A minibinder against a Thermoactinomycetaceae ribosomal-protein-serine acetyltransferase

The surface covered by this binder centred on one helix of the target, a ribosomal-protein-serine acetyltransferase from Thermoactinomycetaceae, and extended onto neighbouring residues near its N-terminus. The 68-residue binder met it with its first and third helices. All structures and binding effects described here were predicted by computation, and none is an experimental finding.

Target sequence: MLSHRIDQSTELKLLERHHAGAIFRLVDANRDHLRPWFFWVDETKNVSDSEQFVQKALEGFARGTEIHLGIWVDGEMAGIVGAHTIDRIKCYAEIGYWLGERFQGRGIVTRAVRALIDELLGERGLNRVEIRCAASNRRSQGVAERLGFRREGRLKKATLVRGEFEDLLLFGMLAEEWRAGKGEGAGR

Starting binder: SKEESPEILSNKAYIYAEKGDKESEKEAIKILKKIKDPAYKEVIKVIAELLLKNASKEHIQELKDIIN

Computed backbone of the complex, before any changes:
């Protein structure tokens, strides 16, 4: 899954080194939108920080432990979707995603995450995928809920939001559940 | 036998590159040459760069050609 079109205007592409400028500009334009949920936003101070992120992402892909895909809408970088943890021994992955503010509300992240889950639970043969999000991050929770994830737990004060500890919600999806639901909704 | 996707090949090449001995270096380069999908060009370059750090003299130019 290095390049995958998910609708008429949207394509997922494995991050490439020359994408670093676009990534940095997108983060820089969306700091207030992203900062509550991602501590790394304030650490992304110039293009070289995004270059290091892409380098690490490519190394993780080569190692088989990570996948990071750019979300491109009409040729414009709109966000990132990926698995920042792939454990082939325990047979699971943890998914993360973000989208620039002006691309919100169009179902883009949900379709992008669906495509990634199809790869992880299908082609890669993993048993399980997880999404973890702050209890106050309603938008991220909505993605997991729309995709049919089970809310499996609430970890007390296990994450930081704007410098304050908040509960972390754990969402899980099994390959057998995905295949059952995917069979019913594969044509949509 | 089993289909070897570009992804599987890249993971195998990376494992050999991490080992770092001369025979593993040779095997990693052999595998990188099998990956024909142009979408894997950046991944191939990352693995070749890892190999280049301690490359045997006989492989230096070949790795540089892969990177370029």
């Amino acid at each position: 899954m290095l390049s995958h079109r998910i609708d008429q205007s949207t394509e997922l592409k494995l991050l490439e080194r020359h994408h670093a400028g676009a990534i940095f500009r997108l983060v820089d334009a969306n700091r207030d939108h992203l900062r509550p949920w991602f501590f790394w936003v304030d650490e992304t101070k110039n293009v070289s920080d995004s270059e290091q992120f892409v380098q690490k992402a490519l190394e993780g892909f080569a190692r088989g432990t990570e996948i990071h895909l750019g979300i491109w809408v009409d040729g414009e970088m709109a966000g990132i979707v990926g698995a920042h943890t792939i454990d082939r021994i325990k047979c699971y992955a943890e998914i993360g995603y973000w989208l620039g503010e002006r691309f919100q509300g169009r179902g883009i992240v949900t379709r992008a995450v669906r495509a990634l889950i199809d790869e992880l639970l299908g082609e890669r043969g993993l048993n399980r995928v997880e999404i973890r999000c702050a209890a106050s991050n309603r938008r991220s929770q909505g993605v997991a809920e729309r995709l049919g994830f089970r809310r499996e737990g609430r970890l007390k004060k296990a994450t930081l939001v704007r410098g304050e500890f908040e509960d972390l919600l754990l969402f899980g999806m099994l390959a057998e559940e995905w295949r059952a639901g995917k069979g019913e909704g594969a044509g949509r | 036998s089993k289909e070897e996707s570009p992804e599987i090949l890249s993971n195998k090449a990376y494992i050999y590159a991490e080992k770092g001995d001369k025979e593993s270096e040779k095997e990693a380069i052999k595998i990188l040459k099998k990956i024909k999908d142009p979408a894997y060009k950046e991944v191939i370059k990352v693995i070749a760069e890892l190999l280049l750090k301690n490359a045997s003299k006989e492989h230096i130019q070949e790795l540089k050609d892969i990177i370029n």

Each candidate was made from the best design so far, called the reference, and compared with it. Substitutions were always in the binder.

The first candidate combined Glu42→Arg and Glu49→Arg in helix 3. Both glutamates had formed salt bridges with target Arg17, and Glu42 had also hydrogen-bonded to its backbone and packed against target Glu16 and Leu58. When both arginines went in, predicted affinity fell sharply. No reliable bound arrangement emerged. Repulsion from Arg17 was a likely cause, although the two effects could not be separated.

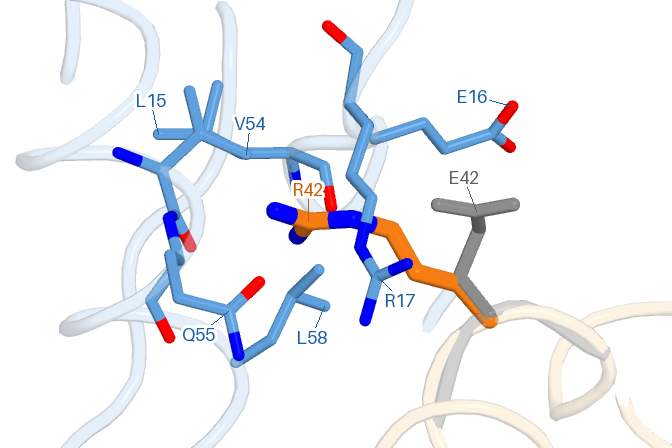
Glu42→Arg overlaid on the earlier pose near target Glu16, Arg17 and Leu58, with the old side chain gray, the new one orange and target residues blue. These views use one predicted model apiece and draw its polar contacts as dashes; the text follows the consensus of the predictions, so the two can differ.

Val46→Glu changed a helix 3 residue that lay against target Leu58 and Glu59. The substitution reduced predicted affinity, and the binder could not be placed with confidence. A carboxylate was probably ill suited to a spot between a hydrophobic side chain and another acid.

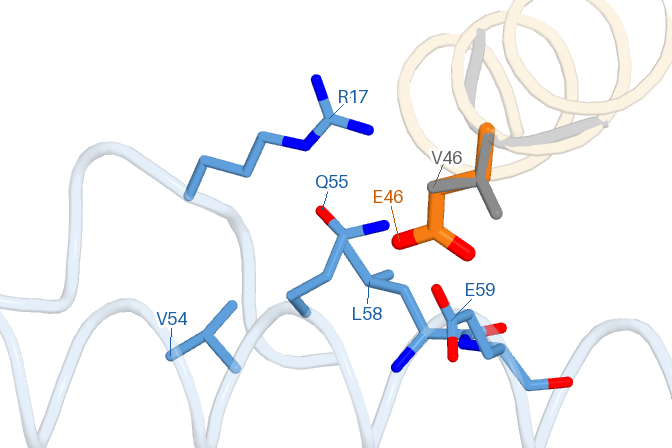
Val46→Glu overlaid on the earlier pose near target Arg17, Leu58 and Glu59.

Glu42→Ile, made alone, replaced the glutamate that gripped target Arg17 by both side chain and backbone. The computed verdict for binding was impairment. Isoleucine kept only the packing on target Leu58, while binder Asn11 rearranged its hydrogen bonds and Tyr14 reached target Glu59. Hydrophobic contact apparently could not make up for the lost polar attachment to Arg17.

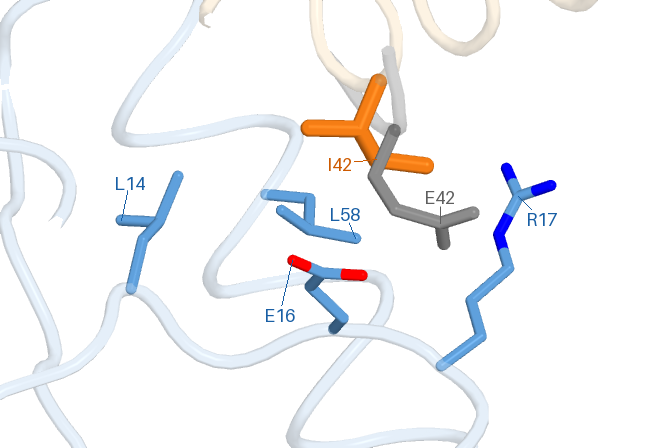
Glu42→Ile with target Glu16, Arg17 and Leu58.

Tyr40→Met exchanged a helix 3 aromatic ring that rested on target Leu2 and Phe61. With methionine, the binder was predicted to rank above the reference, and it became the new reference. The partners were the same, so the contacts did not explain the gain, though a slimmer, flexible chain may have fitted this hydrophobic patch more comfortably.

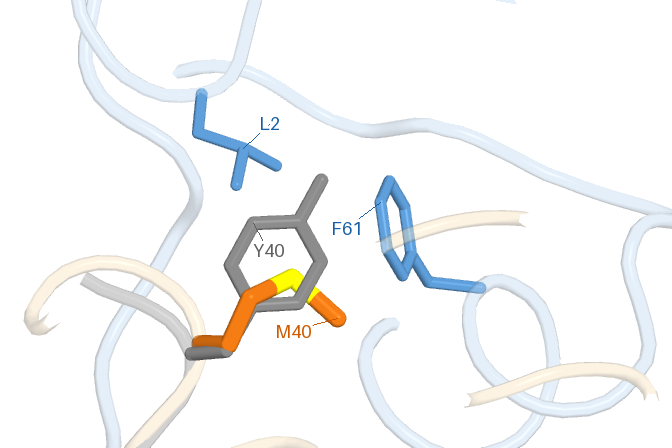
Tyr40→Met with target Leu2 and Phe61.

Ser10→Ala altered a helix 1 residue that only grazed target Phe61 and Ala62. When alanine was put in, modelled affinity fell. The methyl group brushed Ala62 alone, suggesting that the smaller side chain had given up what little reach the serine had.

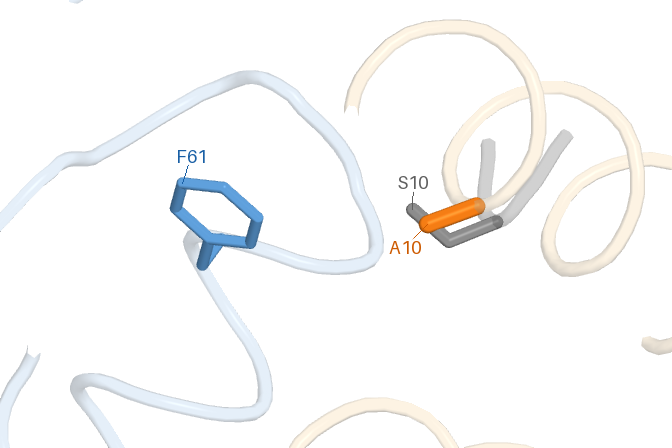
Ser10→Ala beside target Phe61.

Val43→Phe enlarged a helix 3 residue seated on target Phe61 and Ala62. The substitution greatly reduced predicted affinity. No dependable pose was found, probably because the ring needed more room than existed between the two helices.

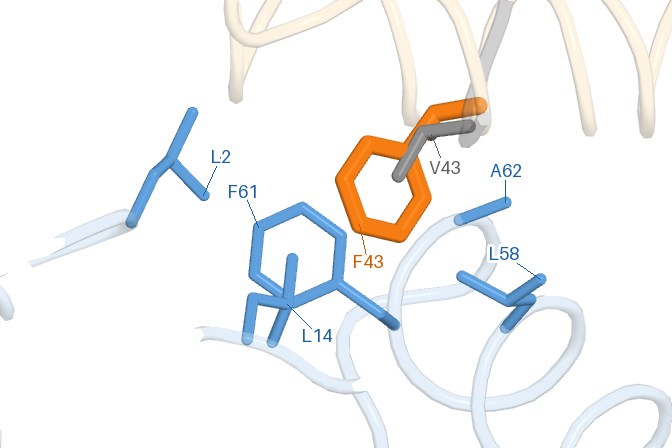
Val43→Phe among target Leu14, Leu58, Phe61 and Ala62.

Ile15→Arg changed a helix 1 residue with no steady target contact. The computed verdict was improvement, and the arginine was carried forward. It lay near target Arg88, a pairing of like charges that would ordinarily be unfavourable, so the contacts offered no explanation.

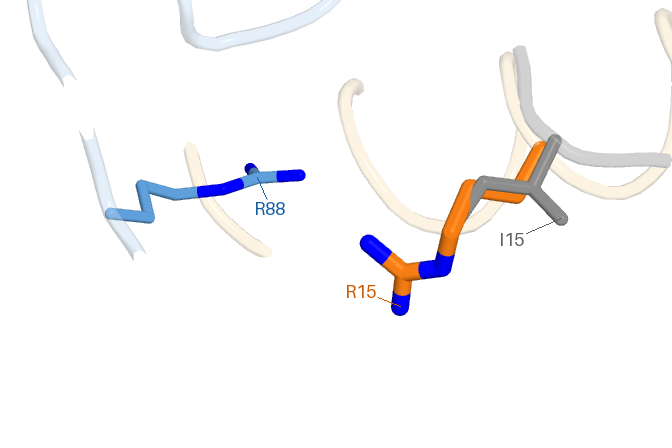
Ile15→Arg near target Arg88.

Ser10→Ile returned to the serine that skimmed target Phe61 and Ala62. With isoleucine, the binder was expected to rank above the reference, and the change was kept. Ile10 packed against both residues, while binder Glu7 lost its salt bridge to target Arg124. Taken with the alanine result, this suggested that position 10 needed enough nonpolar bulk to reach the target helix.

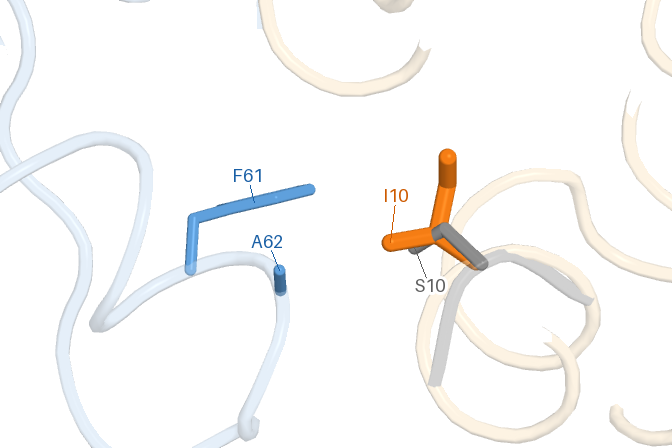
Ser10→Ile with target Phe61 and Ala62.

Lys2→Glu reversed a charge in the binder's N-terminal loop, where the lysine had no lasting contact with the target. When glutamate was put in, predicted affinity held roughly level, and the reference stayed. Glu2 found no partner either, as expected for a position outside the interface.

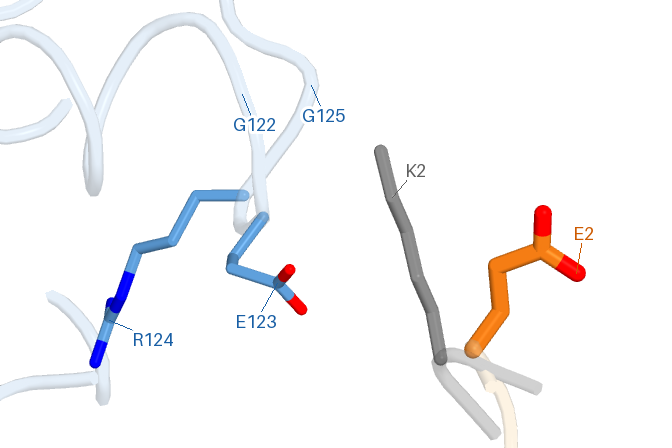
Lys2→Glu with target Glu123 and Arg124.

Glu49→Lys reversed the helix 3 charge that paired with target Arg17. The substitution reduced predicted affinity. Lys49 set a positive charge beside the arginine, and binder Glu42 lost its own salt bridge to it. As in the double arginine candidate, Arg17 seemed to favour an acidic neighbour.

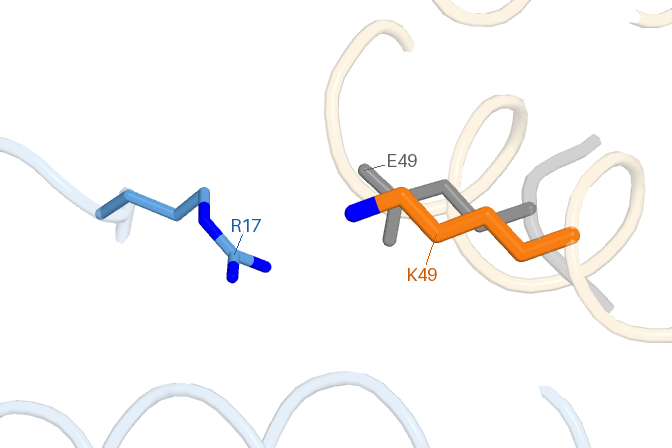
Glu49→Lys beside target Arg17.

Met40→Leu replaced the methionine, which by then rested on target Phe61 alone. The computed verdict was essentially no change, and methionine remained. Leucine touched target Leu2 as well as Phe61 without evident benefit, so either aliphatic side chain appeared adequate.

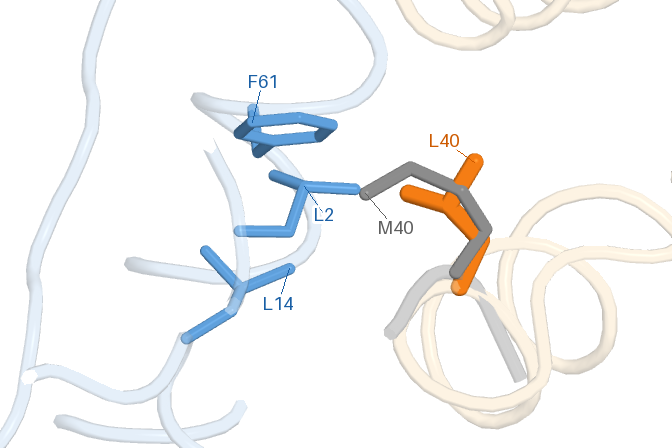
Met40→Leu with target Leu2, Leu14 and Phe61.

Val43→Ile added a single carbon to the valine on target Phe61 and Ala62. With isoleucine, the binder was predicted to rank far below the reference. Ile43 kept both partners and also reached target Leu14 and Leu58, yet more contact did not mean a better fit. Since phenylalanine had also fared badly, the space was probably already filled by valine.

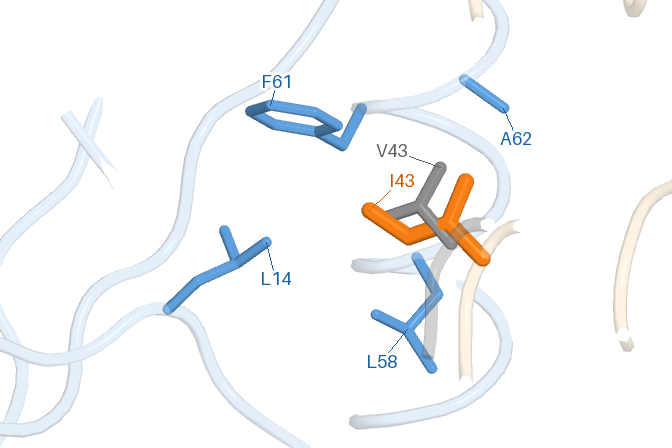
Val43→Ile among target Leu14, Leu58, Phe61 and Ala62.

Glu7→Gln and Tyr14→Glu were made together in helix 1. Glu7 had packed on target Leu2 and Phe61 near the like charge of Glu119, and Tyr14 had covered target Ala62 and Arg63. When the pair went in, modelled affinity fell steeply. Gln7 retained Phe61 and both packed against and hydrogen-bonded to target Arg124, while Glu14 kept the tyrosine's partners. Losing the broad aromatic surface may have been costly, but neither substitution was tried alone.

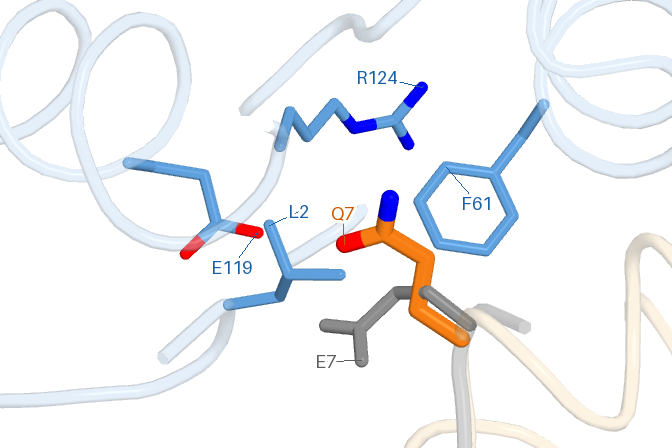
Glu7→Gln with target Leu2, Phe61, Glu119 and Arg124.

Asn11→Tyr replaced the helix 1 amide that hydrogen-bonded to the backbone of target Phe61 and Ala62. The substitution greatly reduced predicted affinity. Tyrosine lost those bonds and leaned on target Arg63 instead. Backbone carbonyls at the end of a helix lack their usual partners, and the compact asparagine had probably capped them in a way the ring could not.

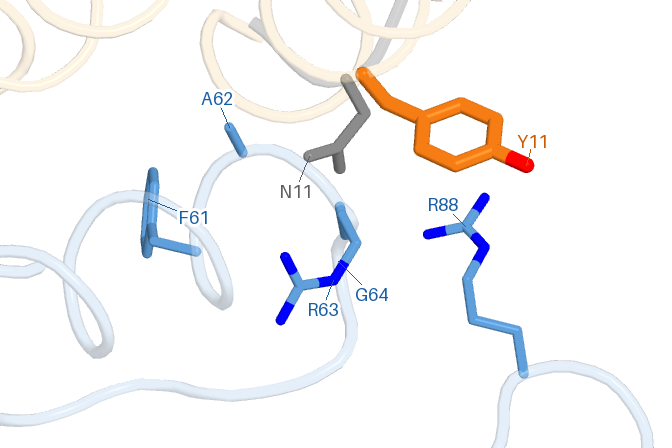
Asn11→Tyr with target Phe61, Ala62, Arg63 and Gly64.

Ala39→Val and Glu42→Asp were combined in helix 3. Ala39 had made only glancing contact with target Ser3 and Leu14, while Glu42 held target Arg17 by a salt bridge and a backbone hydrogen bond and packed on Glu16 and Leu58. The computed verdict was improvement, and both were carried forward. Val39 packed on Leu14. Asp42 kept the backbone bond and the packing on Arg17 and Leu58, but lacked the salt bridge and sat near the like charge of Glu16. Fuller hydrophobic contact or a closer fit of the shorter acid may have helped, but the credit could not be divided.

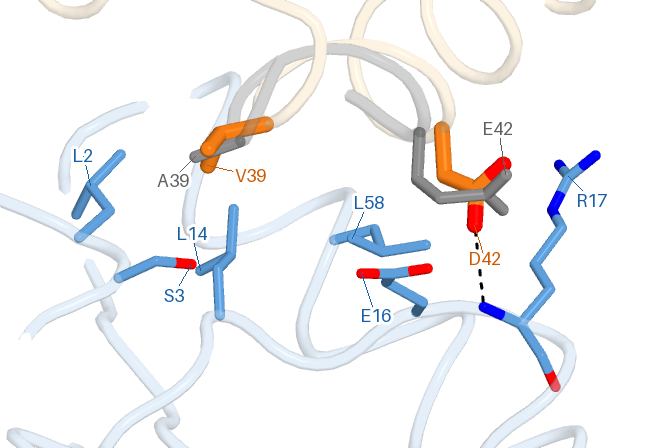
Ala39→Val and Glu42→Asp with target Leu14, Glu16, Arg17 and Leu58.

Glu4→Asp shortened an acid in the N-terminal loop that had no steady partner on the target. With aspartate, the binder was expected to rank alongside the reference, which was retained. Asp4 likewise stayed clear of the target, presumably leaving the interface undisturbed.

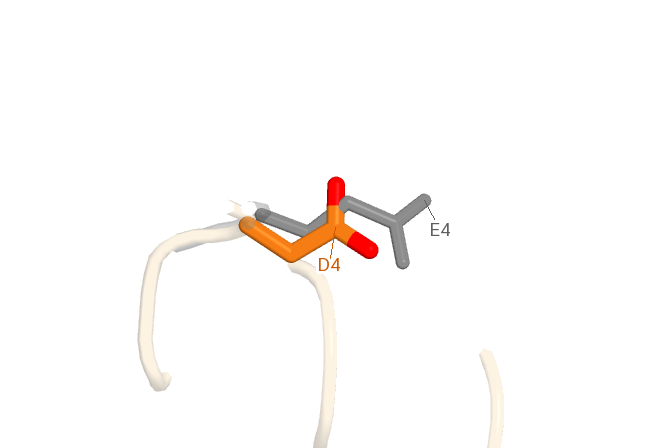
Glu4→Asp, with no target residue close enough to be drawn.

Asp42→Tyr was paired with Val43→Ile, changing the acid bonded to the backbone of target Arg17 and the valine on target Phe61 and Ala62. When both went in, predicted affinity dropped sharply, and no convincing complex was obtained. Ile43 had already been very unfavourable alone, so the tyrosine's share was unknown, although it could have added crowding.

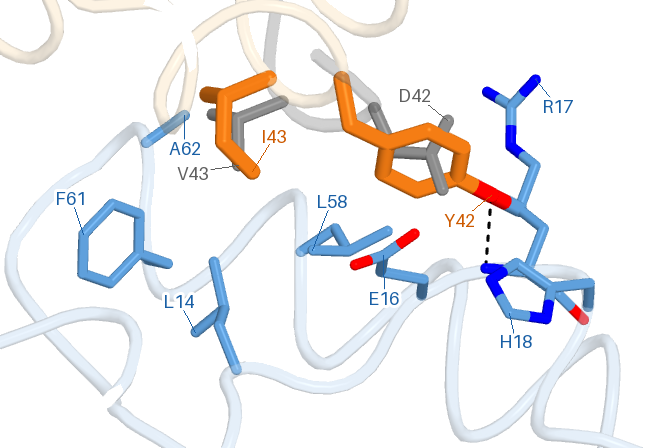
Asp42→Tyr and Val43→Ile with target Arg17, Leu58, Phe61 and Ala62.

Ile47→Trp enlarged a helix 3 residue that packed on target Ala62. The substitution greatly reduced predicted affinity. Tryptophan still touched Ala62, but binder Asp42 lost contact with target Leu58 and Glu7 gained a hydrogen bond to the backbone of target Met1. These distant changes suggested that the bulky ring had shifted the binder on the surface.

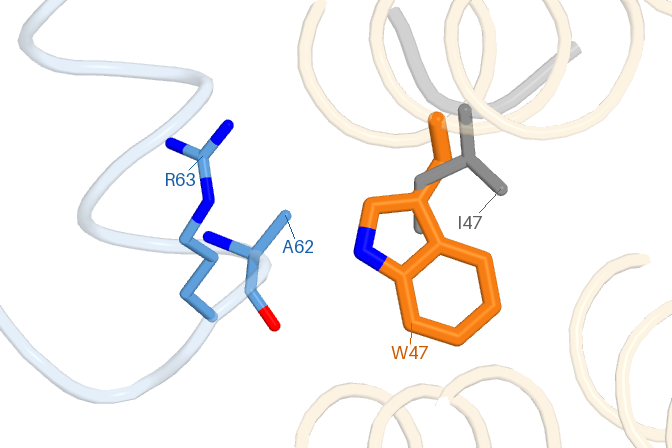
Ile47→Trp with target Ala62 and Arg63.

The best design overall carried Ser10→Ile, Ile15→Arg, Ala39→Val, Tyr40→Met and Glu42→Asp. It ranked far above the starting binder in predicted binding, with a confidently modelled interface.

Final binder: SKEESPEILINKAYRYAEKGDKESEKEAIKILKKIKDPVMKDVIKVIAELLLKNASKEHIQELKDIIN

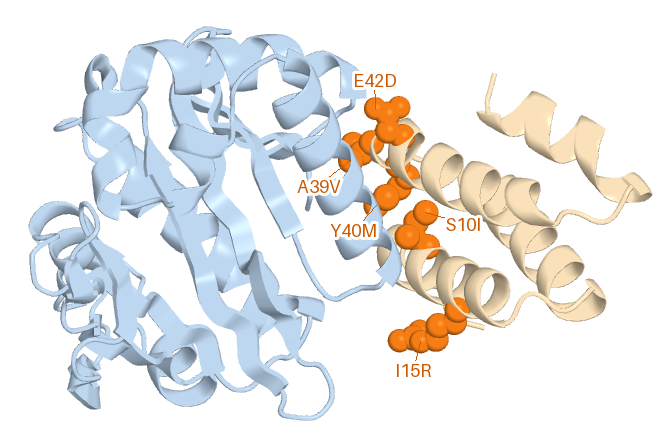
The whole final complex, with the target pale blue, the binder pale orange and side chains that differ from the start as orange spheres.

The predictions favoured a closely fitted hydrophobic cover over target Leu58, Phe61 and Ala62. On the binder, that meant valine at 43 and 46, isoleucine at 10 and 47, and methionine or leucine at 40. Size mattered in both directions: position 10 benefited from bulk, whereas even one extra carbon at 43, or tryptophan at 47, was heavily penalised. Tyr14 over target Ala62 and Arg63, and Glu7 against Phe61, were best retained, though they were changed only together.

Around that core, the predictions favoured Asn11 bonding to the end of the target helix, an acid at 42 bonding to the backbone of target Arg17, and Glu49 pairing with its side chain. Aspartate at 42 was favoured in company with Val39 on target Leu14. Arg15 helped for no evident reason, and the changes at loop positions 2 and 4 made little difference. The things to avoid were positive charge facing target Arg17, an acid at 46, and bulky replacements for Asn11, Val43 or Ile47.